# Nanobody design against a bacterial NIPSNAP domain-containing protein

Target sequence: MDLSAIVQDIHRLNHQLELFERKYGVMSYTFYESYISGEEPGNDAWVLDFEKWAGLYEVWRDRQQAYEDAVQHIREEQPSLSKVIQAVAA

Starting nanobody (VHH): QVQLQESGGGLVQAGGSLRLSCAASGRTPNILVMGWFRQAPGTEREFVAAINLRNLRTYYADSVKGRFTISIDKAKNTVYLQMNSLKPEDTAVYYCAATSLDQPDPDDVYWGQGTQVTVSS

Computed backbone of the complex, before any changes:
Amino acid sequence: MDLSAIVQDIHRLNHQLELFERKYGVMSYTFYESYISGEEPGNDAWVLDFEKWAGLYEVWRDRQQAYEDAVQHIREEQPSLSKVIQAVAA
Amino acid sequence: QVQLQESGGGLVQAGGSLRLSCAASGRTPNILVMGWFRQAPGTEREFVAAINLRNLRTYYADSVKGRFTISIDKAKNTVYLQMNSLKPEDTAVYYCAATSLDQPDPDDVYWGQGTQVTVSS
């Protein structure tokens, strides 16, 4: 998996999560703790938003893990940040 | 880009059943949630049911709980709304809705064209 593509995805997902955070006035982590506890939306108008928000957060976590895994593989062969940056640029 | 096509609407007597279908096409792997809304003449579009495609968690409006069931056939990219014990007040145009990763604005929703459900006394 291309490291620069993962970074680009994370930035895109961060932007989408921020839009929900601004709309509802809470950070995604706080929202998600309530979501996984099974709390239903207090307003039917929020259902699509909350399901999209939760899905985006879950994808964001997956991309964070993919980033960590990709960097670990590169560092196993190239133990410096400079070499990681050079490998991504190639 | 997701396209949604509803089917299964029609005329049914009170107490009867209908099954609505919504087939999704296009970039379907990015869909996060699908659902159903309805609108009767002179009213605002109201939520009916939704299903999260990642974890299969479902939601129902109070007015349909126990009577309607939403389900998904992932192989066909199709969600269903099984509507049992229908009442005249369920008469409306039913719209399929979907949200996906490829829509950057959280307020953006893909909508189908709608299918009419008419429940007679």

The site on the NIPSNAP domain-containing protein is mostly helical. In the starting model, binder CDR1 sits over target L48, E51, K52 and G55, while CDR2 reaches target Y35, E51 and the loop around E39 and P41. CDR3 runs past target K52 toward Q16, L19, F20 and K23. The binder's framework also contributes, with F37 against target L48 and F47 against target D44 and V47.

All structures and binding outcomes here are predictions, with no measurements behind them. Each step is made on the template, meaning the best design so far, and is compared with it. Numbering is sequential along each chain and follows no antibody scheme. Residues belong to the binder unless marked as the target's.

## CDR contacts along the target's E51 helix

Step 1 is L101V, at a CDR3 leucine that rests on target L56 and V59. Once it is in the sequence, predicted affinity is about the same. Valine keeps the contact with target L56, loses V59, and makes backbone hydrogen bonds to target R12 and Q16. The gains may offset the loss, and the template keeps L101.

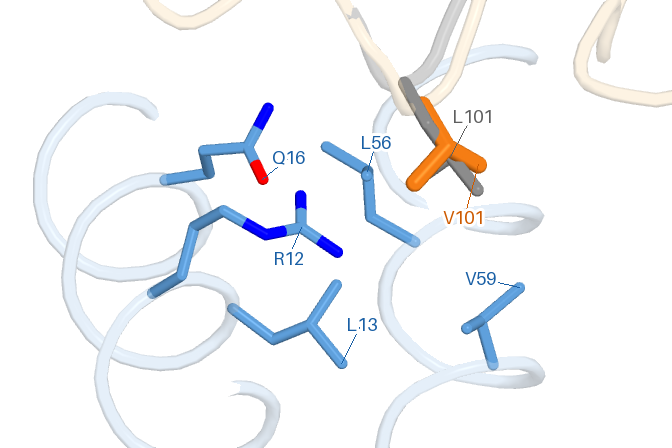
L101V beside target R12, Q16, L56 and V59, with the old side chain in gray, the new one in orange and target residues in blue. Each close-up shows one of several predicted models, with close polar atoms joined by dashes; some don't hold up in repeat predictions, and the text doesn't count them.

Step 2, R54I, replaces a CDR2 arginine that forms salt bridges with target E58 and D62. The variant is predicted to preserve affinity. Isoleucine has no lasting contact with the target, which suggests that the bridges add little net binding, as is common for charge pairs exposed to water. R54 stays.

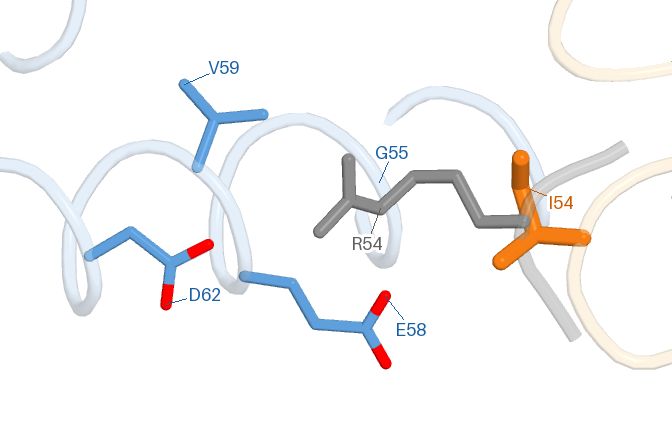
R54I with target G55, E58, V59 and D62.

Step 3 is V33T/D108Y. V33 in CDR1 lies against target L48 and E51, and D108 in CDR3 only grazes target K52. The pair improves predicted binding and enters the template. T33 keeps the valine's contacts, while Y108 has no consistent partner in this model. Elsewhere, T99 meets target L48, L101 trades target V59 for G55, and the D105 backbone bonds to target K52. Removing a negative charge near an acidic surface may help CDR3 settle, but neither change can be credited alone.

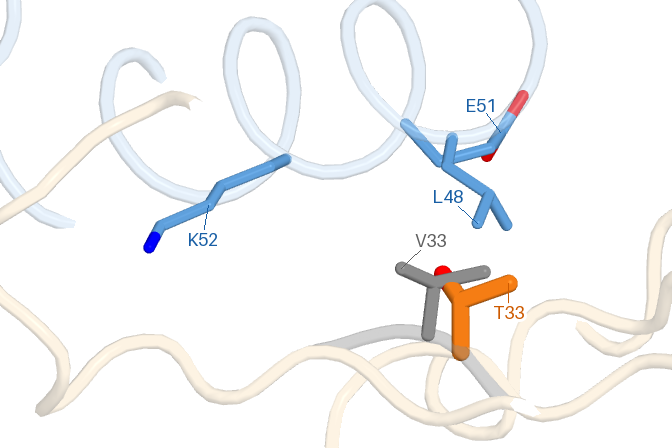
V33T with target L48, E51 and K52.

Step 4, L32N, changes a CDR1 leucine that now leans on target E51 and K52. Computed binding improves relative to the template, and N32 is carried forward. The asparagine hydrogen-bonds to the backbone of target E51, while T33 loses touch with target L48. An amide that can pair with the main chain seems to suit this spot better than a hydrocarbon between charged residues.

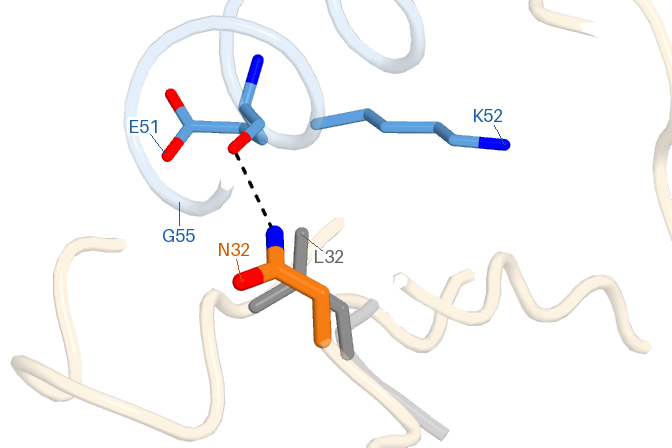
L32N with target E51, K52 and G55.

## CDR2 at target Y35 and CDR3 at target K52

Step 5 is R57Y/S100A. R57 in CDR2 lies on target Y35 and bonds to its backbone, and the backbone of S100 in CDR3 bonds to target K52. With both changes, the nanobody is predicted to become a far weaker binder, so neither is kept. A100 retains the backbone bond, but Y57 makes no stable contact, and Y59 parts from target E40. The lost arginine contacts are the likelier cause, although the step does not isolate them.

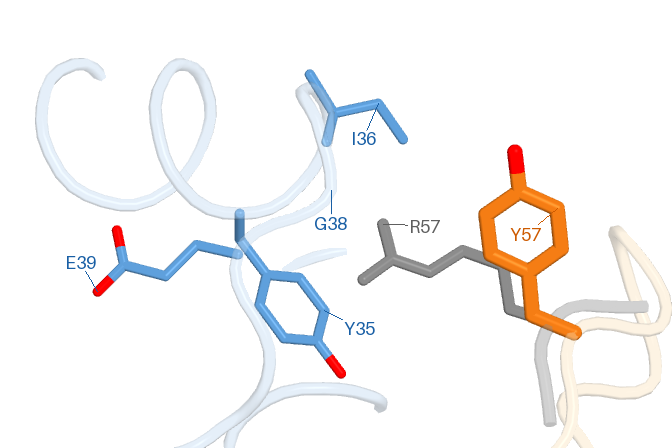
R57Y with target Y35, I36, G38 and E39.

Step 6, Q103L/D105Y, changes CDR3 residues that bind through their backbones, Q103 to target Q16 and K52, and D105 to target K52. Once both changes are present, expected affinity is far lower, and the template stands. The variant cannot be placed reliably on the target, so contacts offer no explanation.

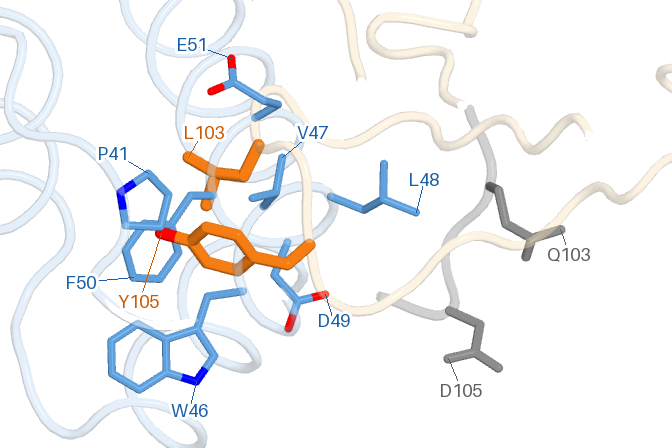
Q103L/D105Y laid onto the earlier design's pose, with target P41 and W46 through E51.

Step 7 is N52L/N55Y in CDR2. Both asparagines hydrogen-bond to target Y35, and N52 also bonds to target E51. This variant is predicted to lower affinity sharply and is dropped. No dependable binding arrangement emerges. Leucine cannot replace the side-chain bonds of N52, which is a plausible cause, though the bulk of Y55 may also matter.

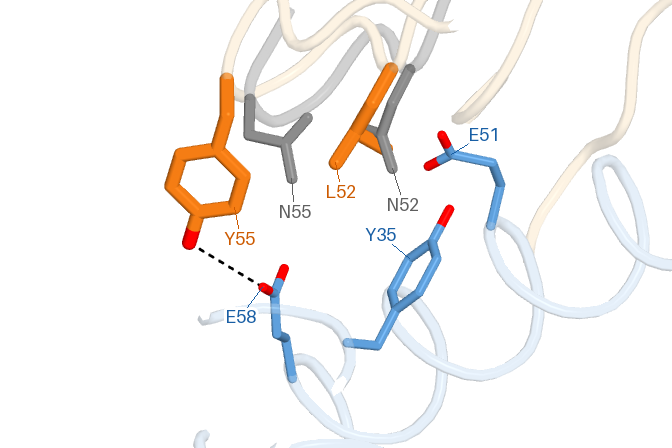
N52L/N55Y with target Y35, E51 and E58.

Step 8 is L101F. At this point the leucine fits against target K52, G55 and L56, and its backbone bonds to target R12. The change greatly weakens modelled binding, and L101 stays. The binder's position becomes too uncertain to read contacts from. A rigid ring may simply be too large to lie so close to the helix.

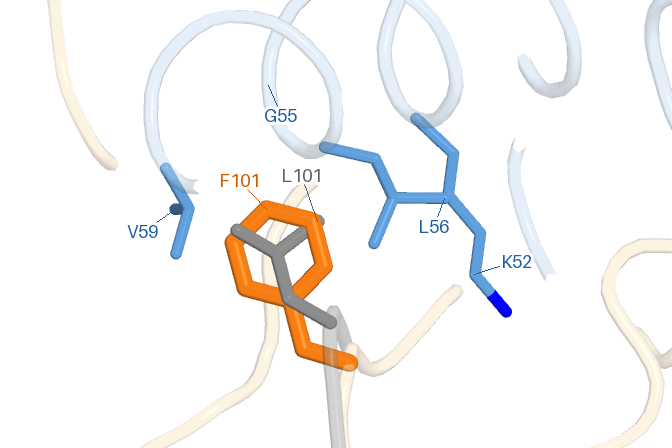
L101F with target K52, G55, L56 and V59.

## The middle of CDR3 and the tip of CDR2

Step 9 is T99V/D105Y. In CDR3, T99 touches target L48, and the D105 backbone bonds to target K52. The prediction is for better binding, and the pair joins the template. V99 nestles against target L48 and K52. Y105 covers target L19 and F20, hydrogen-bonds to target K23, and makes a backbone bond to target Q16. Tyrosine plausibly suits this patch by offering a ring to the nonpolar side chains and a hydroxyl to the lysine, though V99 may share the credit.

The rest of the interface adjusts too. T33 gains a hydrogen bond to target E51, R57 meets target G38, and the L101 backbone bonds to target K52. N55 loses its bond to target Y35, Y59 leaves target E40, and L101 leaves target L56. Since D105Y also appears in step 6, the drop there probably reflects Q103L or that particular combination.

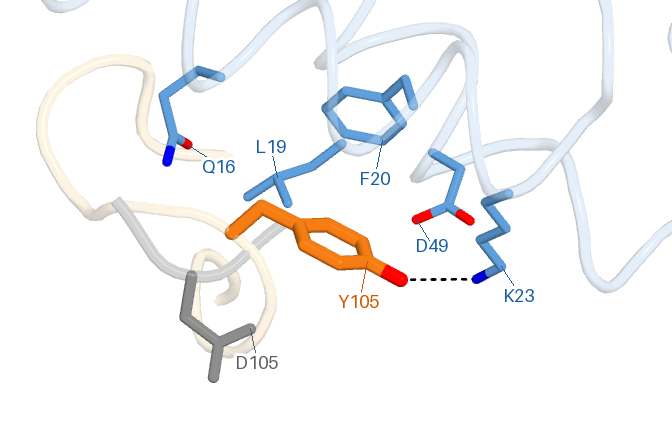
D105Y with target Q16, L19, F20, K23 and D49.

Step 10, R54Y, replaces an arginine now paired with target E58. With the tyrosine introduced, the nanobody is predicted to bind neither more tightly nor more weakly. Y54 finds no regular partner, and N55 regains its bond to target Y35. As in step 2, the salt bridge looks dispensable. The template is unchanged.

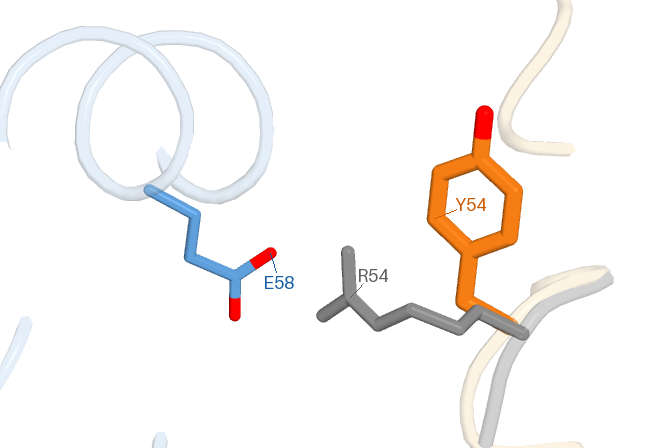
R54Y with target E58.

Step 11, Y105G, changes the residue that engages target Q16, L19, F20 and K23. Once glycine is in the sequence, computed affinity is lower, so Y105 stays. G105 only brushes target K52, and the L101 backbone loses its bond to that lysine. A salt bridge gained between framework K65 and target E40 evidently does not compensate. The tyrosine thus appears to contribute in its own right, although glycine may also loosen the loop.

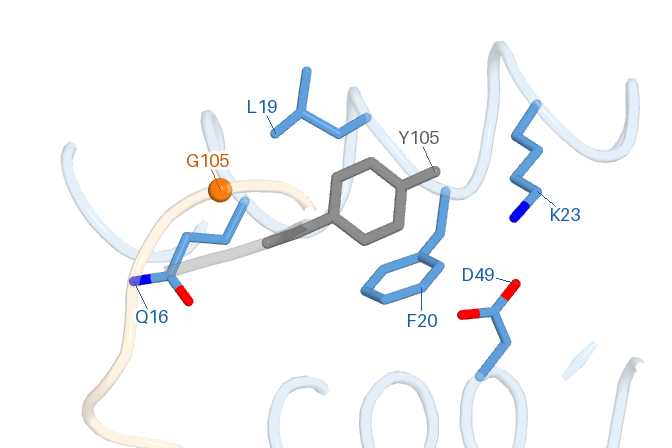
Y105G with target Q16, L19, F20 and K23.

Step 12 is D102G/P104Y in CDR3, where D102 has only glancing contact with target K52, and P104 with target Q16. The variant is predicted to be strongly affinity-lowering and is set aside. Neither new residue holds on to the target. The backbone bonds from L101 and Q103 to target K52 disappear, as does the bond from N52 to target Y35. One or both original residues probably help shape the loop, since removing proline and adding glycine each give a backbone more freedom.

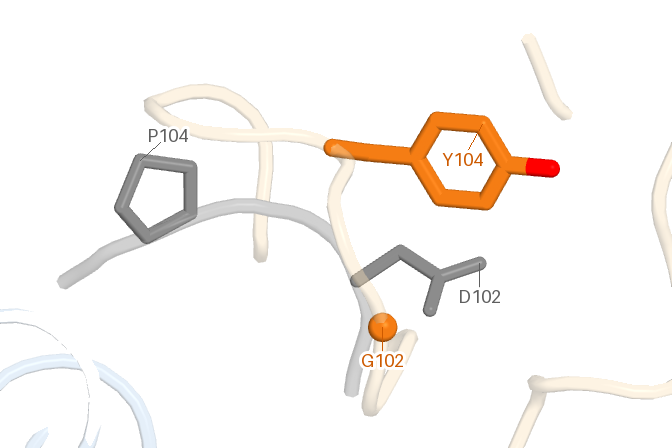
D102G/P104Y, with the old binder laid onto the new pose and no target residues drawn.

Step 13 is N55T, at an asparagine that now only skims target Y35. It has essentially no effect on predicted binding and is not adopted. T55 makes no persistent contact, and N52 loses its bond to target Y35. That bond seems not to be essential by itself.

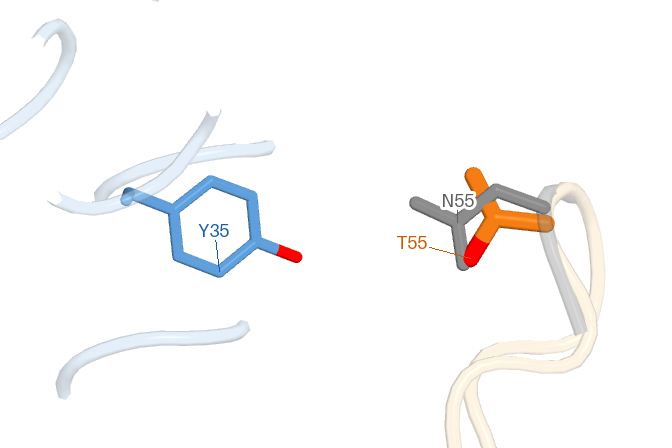
N55T with target Y35.

## CDR contacts from the target's E39 loop to its F20 patch

Step 14 is R57L/L101D. R57 bonds to the backbone of target Y35 and E39 and lies over target G38, while L101 sits on target G55 and bonds through its backbone to target K52. Modelled binding is weakened relative to the template, which is retained. L57 loses the arginine's contacts, and D101 keeps only the backbone bond. Either change could be responsible, because a leucine side chain cannot donate hydrogen bonds and aspartate puts a charge where nonpolar contact had been.

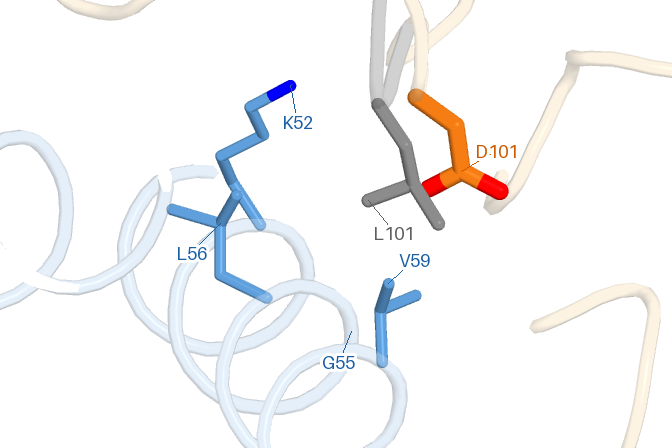
L101D with target K52, G55, L56 and V59.

Step 15 is N32A/N52K. N32 bonds to the backbone of target E51, and N52 to target Y35 and E51. Once these changes are introduced, the nanobody is expected to be a much weaker binder, and both are discarded. A32 and K52 make only faint contact, and the binder shifts on the target. R57 leaves target Y35 and G38 for a salt bridge with target E40, Y59 bonds to the same glutamate, and T33 no longer rests on target E51. Disruption of the polar network around target E51 is the likely reason.

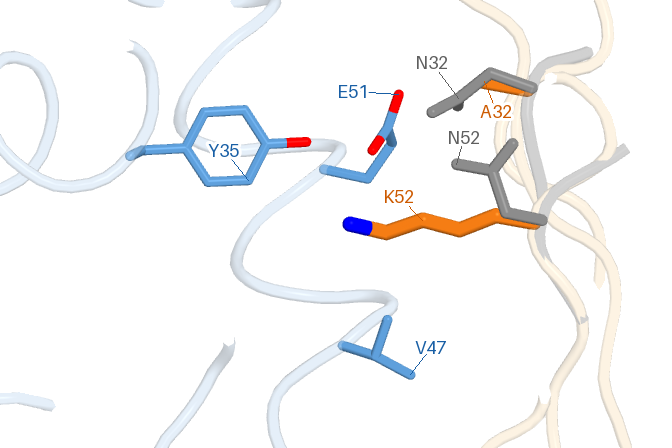
N32A/N52K with target Y35, V47 and E51, the old binder laid onto the new pose.

Step 16, Y105S, puts a small hydroxyl-bearing residue in place of the tyrosine that spans target Q16, L19, F20 and K23. With serine there, predicted affinity is lower, and the template keeps Y105. S105 scarcely reaches target L19, F20 and K52. L101 regains target L56 but loses its backbone bond to target K52. Together with step 11, this suggests that the position needs the ring's surface and reach, which a hydroxyl alone cannot supply.

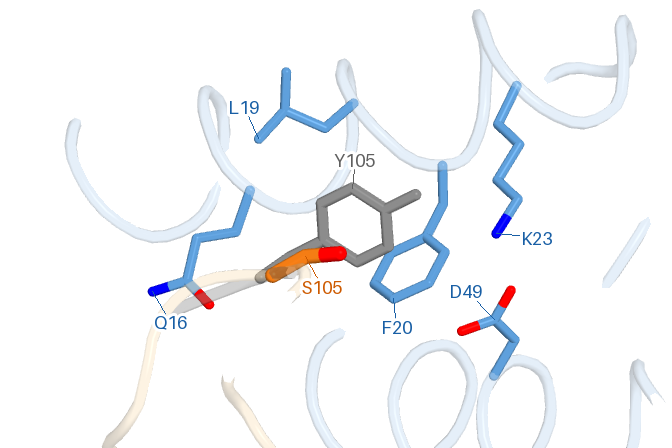
Y105S with target Q16, L19, F20 and K23.

Step 17 is R57L/Y59S. R57 holds target Y35, G38 and E39, while Y59, also in CDR2, lies across target P41, V47 and E51 and hydrogen-bonds to that glutamate. The variant is predicted to lower affinity and is not kept. L57 touches target Y35 without bonding, and S59 just grazes target E40. N52 loses its bond to target E51, and Y105 slips off target L19. R54 gains a salt bridge to target D62 and N55 a bond to target E58, but the binder's own D62 approaches the like-charged target E40. The lost aromatic contact and hydrogen bonds probably outweigh the gains, with each change's share unresolved.

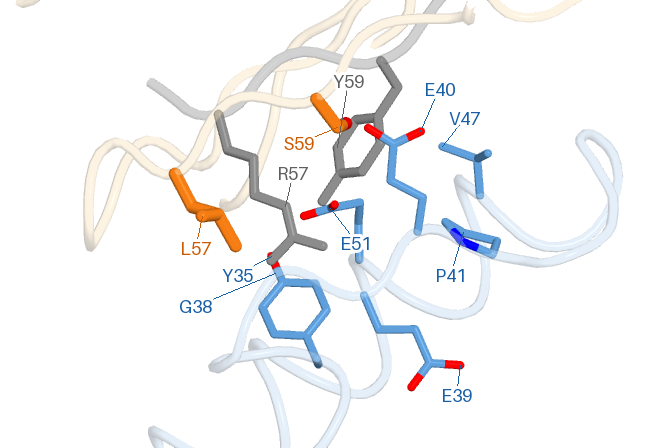
R57L/Y59S with target Y35, G38 through P41, V47 and E51.

Step 18, N52R, changes only the asparagine that links target Y35 and E51. It severely weakens predicted binding, and N52 stays. Arginine forms a salt bridge with target E51 but no bond to target Y35, and Y108 loses a hydrogen bond that it makes in the template to the backbone of target L48. A complementary charge apparently cannot make up for a long side chain in a space suited to a short one.

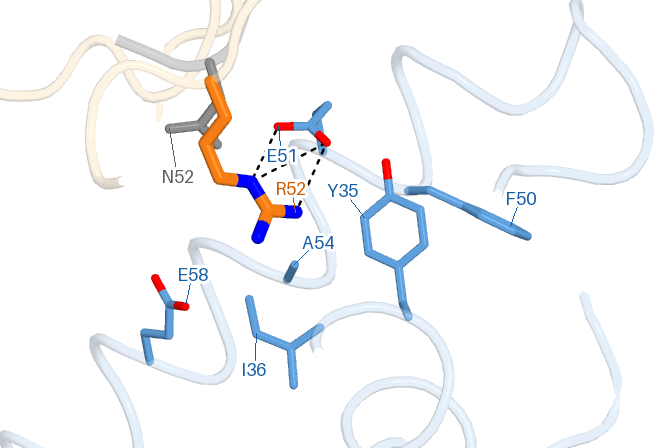
N52R with target Y35, F50, E51, A54 and E58.

## The whole interface

The best design is the template from step 9, which carries L32N/V33T/T99V/D105Y/D108Y. It is predicted to bind far better than the starting nanobody, and its interface is modelled with confidence. Y108, which has no steady partner when introduced, here lies against target L48, D49 and K52 and hydrogen-bonds to target L48 and D49.

Final sequence: QVQLQESGGGLVQAGGSLRLSCAASGRTPNINTMGWFRQAPGTEREFVAAINLRNLRTYYADSVKGRFTISIDKAKNTVYLQMNSLKPEDTAVYYCAAVSLDQPYPDYVYWGQGTQVTVSS

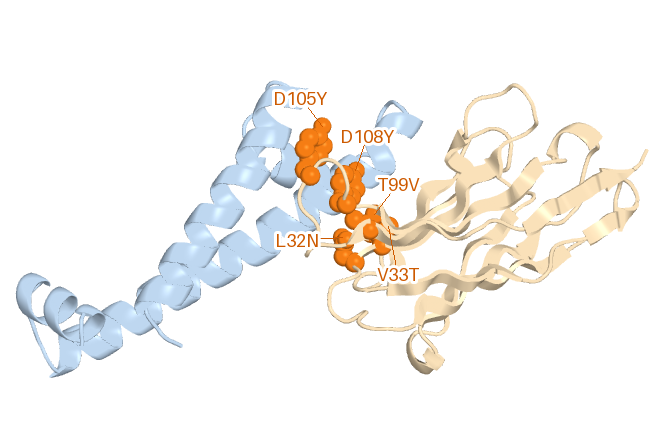
The final complex, with the target in pale blue, the binder in pale orange and side chains that differ from the start as orange spheres.

Around target E51, the predictions favor short, neutral polar side chains, with asparagine at binder positions 32 and 52 and threonine alongside at 33. They favor a long hydrogen-bond donor, R57, for the target backbone at Y35 and E39, and an aromatic Y59 over target P41 and V47. The evidence for positions 33, 57 and 59 comes only from paired changes.

In CDR3, the predictions favor tyrosine at 105 for target L19, F20 and K23, and a moderately sized aliphatic residue, leucine or valine, at 101. V99, Y108, V109 and framework F37 cover target L48, though their separate contributions are untested. The backbone of S100, L101 and Q103 holds target K52, so D102, Q103 and P104, which may set the loop's shape, are best preserved.

The predictions disfavor long positive side chains at 52, phenylalanine at 101, small residues at 105, and variants that give up the hydrogen bonds of R57. Position 54 accepts isoleucine or tyrosine and position 55 accepts threonine, with no predicted gain.